# Recognition of a bacterial toxin by an antibody Fv

The surface that the antibody covered on this bacterial toxin comprised an asparagine-rich loop, an adjoining helix bearing polar and basic side chains, and a neighbouring patch of mixed hydrophobic and charged character.

Toxin sequence: MGSGNSGFFKNTKGALKPEHLLYELIKSDVKFNKEDVLMITKAKNNKIVWLEKGNNLSGLQHIINRHGNQFLAKGITKEDLPVFLKTTIENGKIIGKQGKFNSQPRIIYEVNYNGKVVKVAITISDNGYIVGANPK

Starting Fv: VH: EVQLVQSGAEVKKPGASVKVSCKASGYTFDTFDYHWVRQAPGQGLEWIGGINPFLRITFYRRKFQGRVTMTADTSTSTVYMELSSLRSEDTAVYYCARTAVGNYALAYWGQGTLVTVSS VL: DVQVTQSPSSLSASVGDRVTITCRSSESLLDPEGDELLSWYLHKPGKAPQLLIYEASNRASGVPDRFSGSGSGTDFTLTISSLQPEDFATYYCQQQYTDIPTFGQGTKVEIK

All structures and outcomes described here were model predictions, not experimental results. Antibody residues carry H: (heavy chain) or L: (light chain) and are numbered sequentially along each chain; toxin residues have no prefix. Each candidate was compared with its parent, the best design up to that point.

## 1. H:L55Y

H:Leu55, in CDR-H2, rested against Leu60 and Gln61. The change to tyrosine was predicted to weaken binding. No reliable pose emerged, though the larger ring may have been hard to accommodate.

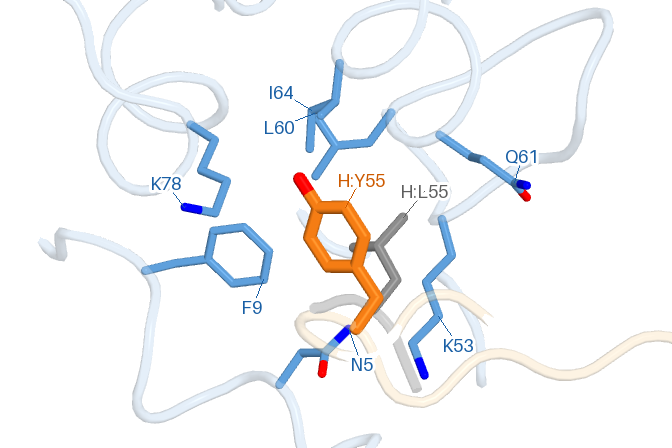
H:L55Y overlaid on the parent's pose, with the old side chain gray, the new one orange and toxin residues, including Leu60 and Gln61, blue. In every panel, a dashed line is a polar contact in that particular model; the description keeps to bonds found in a majority of the models.

## 2. L:E33L

L:Glu33, in CDR-L1, formed a salt bridge with Arg66 and hydrogen bonds to His62 and His67. The computed effect of leucine on binding was unfavorable. Its placement was uncertain, but a hydrocarbon side chain could supply none of those polar interactions.

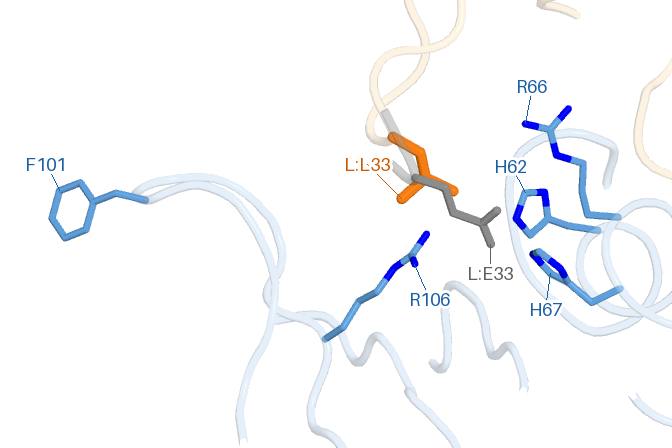
L:E33L with His62, Arg66 and His67.

## 3. H:N103I

H:Asn103, in CDR-H3, only grazed Asn65 and Arg66. In silico, the isoleucine variant's affinity declined relative to the parent. It gave no dependable pose, and the parent's sparse contacts did not explain the loss.

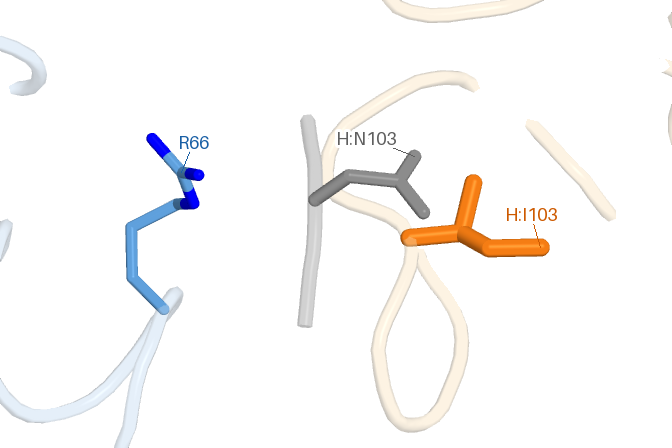
H:N103I overlaid on the parent's pose near Arg66.

## 4. L:G34L

L:Gly34 made no lasting contact with the toxin. With leucine, the modelled interface was likely worse than the parent's. The geometry remained unresolved; glycine may have permitted a turn that positioned its acidic neighbours around Arg66.

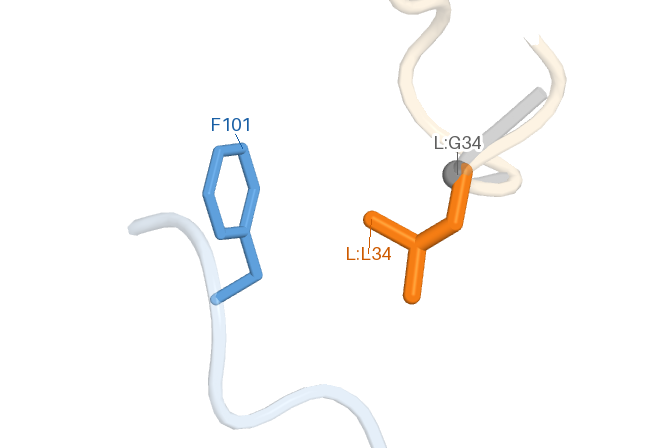
L:G34L with Phe101.

## 5. H:Y104E

H:Tyr104, in CDR-H3, lay against Asn56, Asn65 and Arg66, hydrogen-bonding to His62 and the Asn56 backbone. Glutamate weakened predicted binding. The complex could not be placed reliably, and a negative charge near Arg66 was apparently no substitute for the ring.

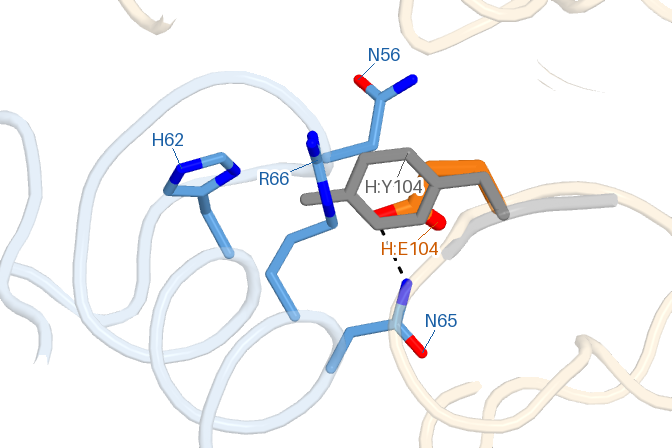
H:Y104E with Asn56, His62, Asn65 and Arg66.

## 6. H:I57Y

H:Ile57, in CDR-H2, leaned on Lys53. Tyrosine's modelled effect was unfavorable for binding. Without a trustworthy pose, crowding by the ring remained only a possible cause.

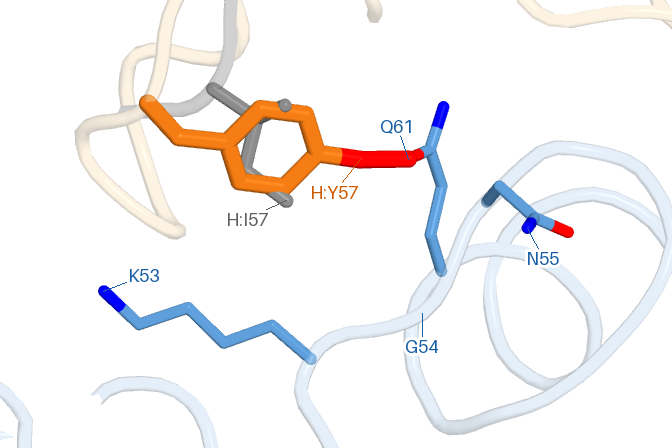
H:I57Y with Lys53, Gly54, Asn55 and Gln61.

## 7. H:I57L

The same isoleucine beside Lys53 was changed to its isomer, leucine. Computed affinity improved greatly over the parent, and the change was carried forward. Leucine kept the Lys53 contact, while the H:Leu55 backbone gained a hydrogen bond to that lysine. Moving the branch point away from the main chain probably let the loop settle better, without tyrosine's bulk.

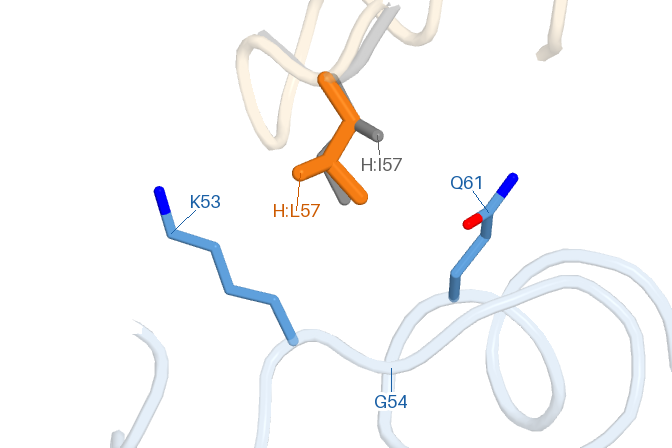
H:I57L with Lys53, Gly54 and Gln61.

## 8. H:F54N

H:Phe54, in CDR-H2, nestled among Phe9, Ile64, Lys78 and Glu79. With asparagine, the interface was predicted to be far worse than the parent's. No convincing pose was found; a small amide presumably could not cover the nonpolar surface these residues offered.

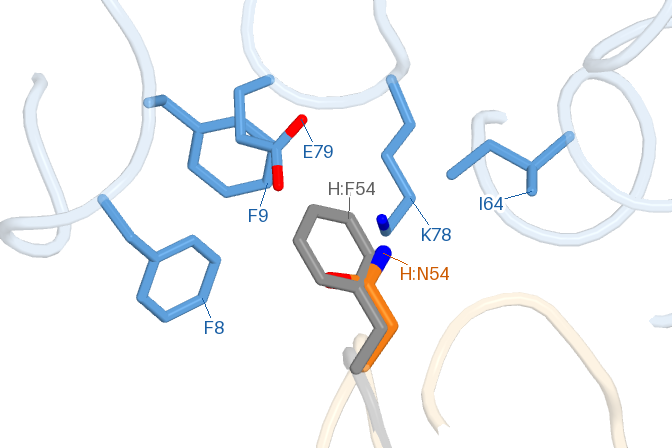
H:F54N overlaid on the parent's pose near Phe9, Ile64, Lys78 and Glu79.

## 9. H:D30R

H:Asp30, in CDR-H1, formed a salt bridge with Lys78. Arginine weakened binding in the model. It scarcely reached Lys78, consistent with an attractive pair having been replaced by like charges.

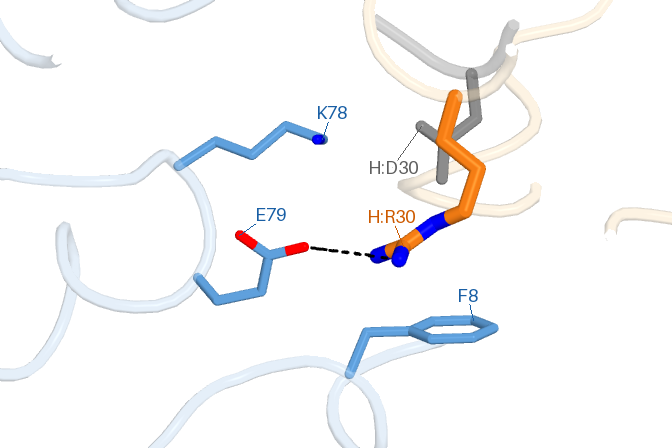
H:D30R with Phe8, Lys78 and Glu79.

## 10. H:D33T

H:Asp33, in CDR-H1, hydrogen-bonded to Gln61 and Asn65. Threonine's predicted effect on binding was neutral, and the parent was retained. The new side chain only brushed both residues, suggesting that those bonds had brought little net benefit.

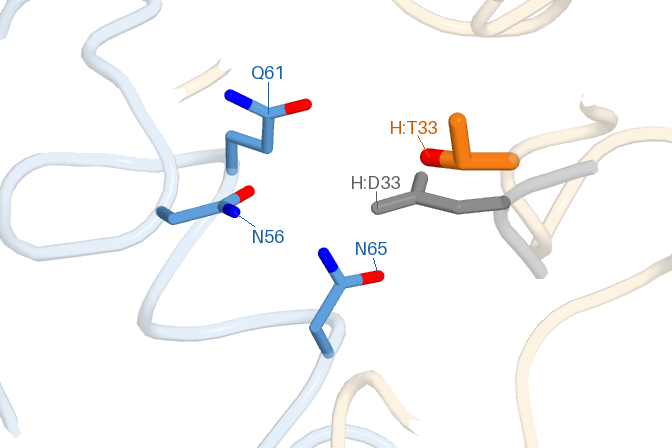
H:D33T with Asn56, Gln61 and Asn65.

## 11. L:Q96N

In the parent, L:Gln96 of CDR-L3 made only marginal contact with Asn56. In silico, the asparagine variant's affinity improved, and it became the parent. Its backbone hydrogen-bonded to Asn56, as the glutamine's had in the starting design. The shorter side chain probably acted indirectly, through loop shape.

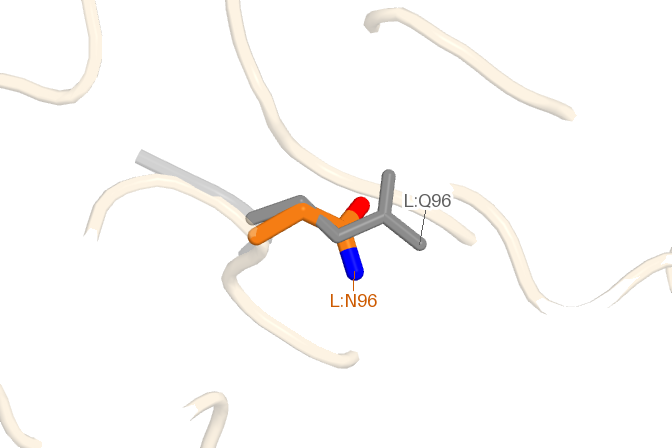
L:Q96N, with no toxin residue close enough to be drawn.

## 12. H:T31D

H:Thr31 lightly touched Ile64, Asn65, Asn69 and Lys78. With aspartate, the modelled interface was likely on a level with the parent's, and the change was not kept. A salt bridge to Lys78 formed, and H:Asp30 lost a like-charge approach to Glu79. The cost of desolvating another carboxylate may have offset these gains.

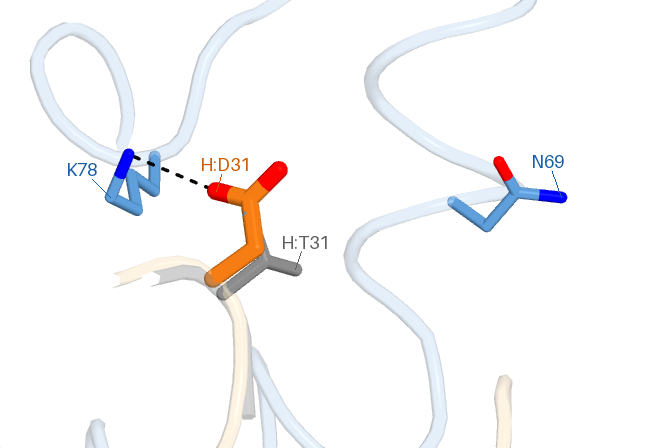
H:T31D with Asn69 and Lys78.

## 13. L:E33Q

L:Glu33 engaged His62, His67 and Arg66, and its backbone now hydrogen-bonded to Lys100. Glutamine was predicted to weaken binding. It kept only the His62 hydrogen bond, and H:Val101 lost its packing against Asn69. Since glutamine nearly matched glutamate in shape, charge appeared important, in agreement with the leucine result.

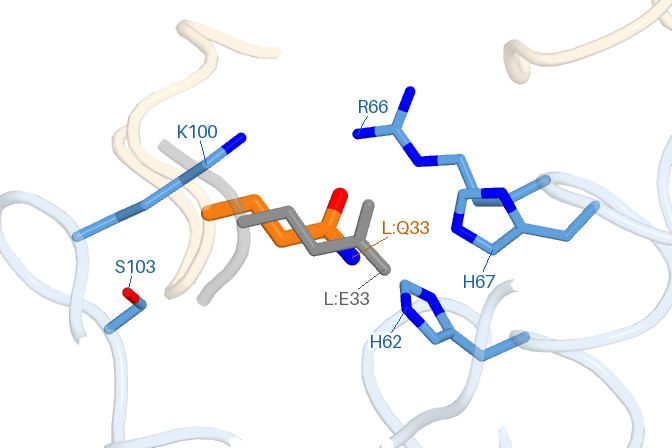
L:E33Q with His62, Arg66, His67 and Lys100.

## 14. H:F54D

Aspartate replaced the H:Phe54 ring lying against Phe9, Ile64, Lys78 and Glu79. The computed effect on binding was strongly unfavorable. As with asparagine, no reliable pose resulted, pointing to lost nonpolar packing more than to added charge.

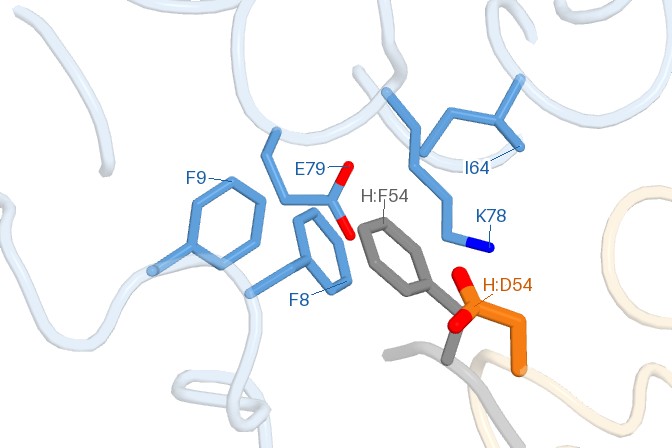
H:F54D with Phe9, Ile64, Lys78 and Glu79.

## 15. H:Y104H

H:Tyr104, which contacted Asn56, His62, Asn65 and Arg66, became histidine. Predicted affinity fell below the parent's. Histidine preserved the Asn56 and Asn65 contacts but lost the others, and L:Glu33 no longer packed against His62. The smaller ring apparently filled the site less well.

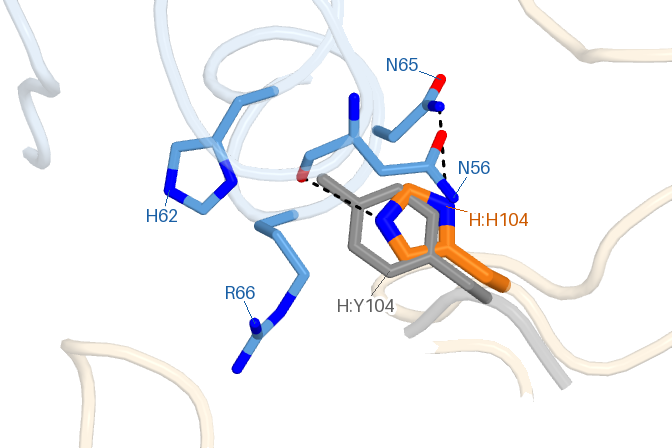
H:Y104H with Asn56, His62, Asn65 and Arg66.

## 16. H:V101Q

H:Val101, in CDR-H3, rested on Asn69. With glutamine, the computed interface was likely equal to the parent's, so valine stayed. Glutamine maintained that contact, and H:Phe54 additionally reached Phe8. The position seemed to tolerate either polarity.

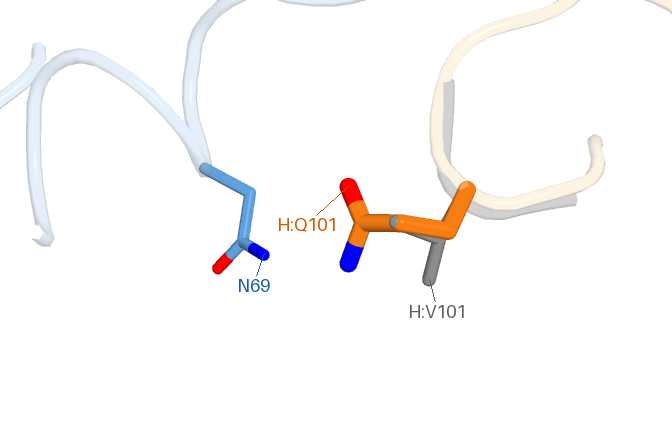
H:V101Q with Asn69.

## 17. H:D33I

H:Asp33, still hydrogen-bonded to Gln61 and Asn65, became isoleucine. The change improved predicted binding and was kept. Isoleucine packed against Gln61 and H:Asn52 gained a hydrogen bond to that residue, although H:Tyr104 lost its bond to His62. Given threonine's neutrality, the benefit probably came from greater nonpolar bulk and the new bond, not simply from removing charge.

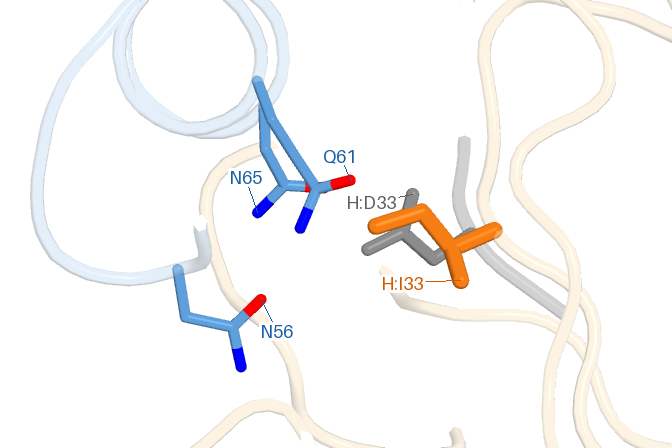
H:D33I with Asn56, Gln61 and Asn65.

## The resulting design and the toxin's preferences

The best design combined H:I57L + L:Q96N + H:D33I. It was predicted to bind far better than the starting Fv, with a confidently modelled interface.

Final Fv: VH: EVQLVQSGAEVKKPGASVKVSCKASGYTFDTFIYHWVRQAPGQGLEWIGGINPFLRLTFYRRKFQGRVTMTADTSTSTVYMELSSLRSEDTAVYYCARTAVGNYALAYWGQGTLVTVSS VL: DVQVTQSPSSLSASVGDRVTITCRSSESLLDPEGDELLSWYLHKPGKAPQLLIYEASNRASGVPDRFSGSGSGTDFTLTISSLQPEDFATYYCQQNYTDIPTFGQGTKVEIK

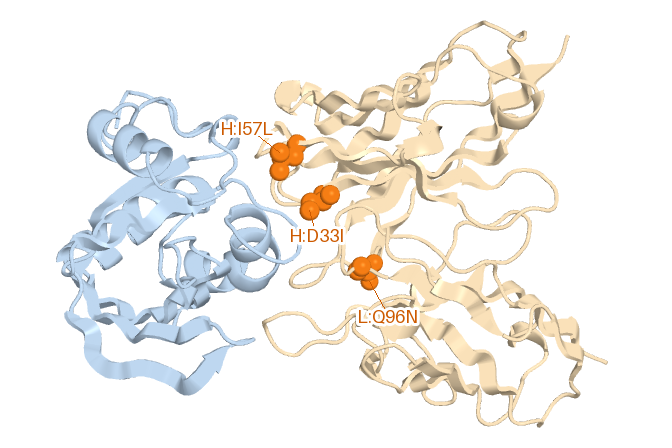
The final complex, with the toxin pale blue, the antibody pale orange and side chains differing from the start as orange spheres.

In the heavy chain, the predictions favored well-fitted nonpolar side chains: phenylalanine at H:54 against Phe9 and Ile64, leucine at H:55 against Leu60 and Gln61, leucine at H:57 beside Lys53, and isoleucine at H:33 on Gln61. Tyrosine was preferred at H:104, where it spanned Asn56 and Asn65.

Opposite the toxin's basic residues, they favored carboxylates at H:30 for Lys78 and at L:33 for Arg66 and the nearby histidines. L:Asp31 and L:Asp35 also paired with Arg66 but were never varied. Asparagine was preferred at L:96, where the backbone met Asn56.

The predictions argued most strongly against small polar residues at H:54. They also disfavored tyrosine at H:55 or H:57, glutamate or histidine at H:104, charge reversal at H:30 and charge removal at L:33. Branched hydrophobic replacements for L:Gly34 and H:Asn103 fared poorly as well, so a scarcity of direct contacts did not make a position free to change.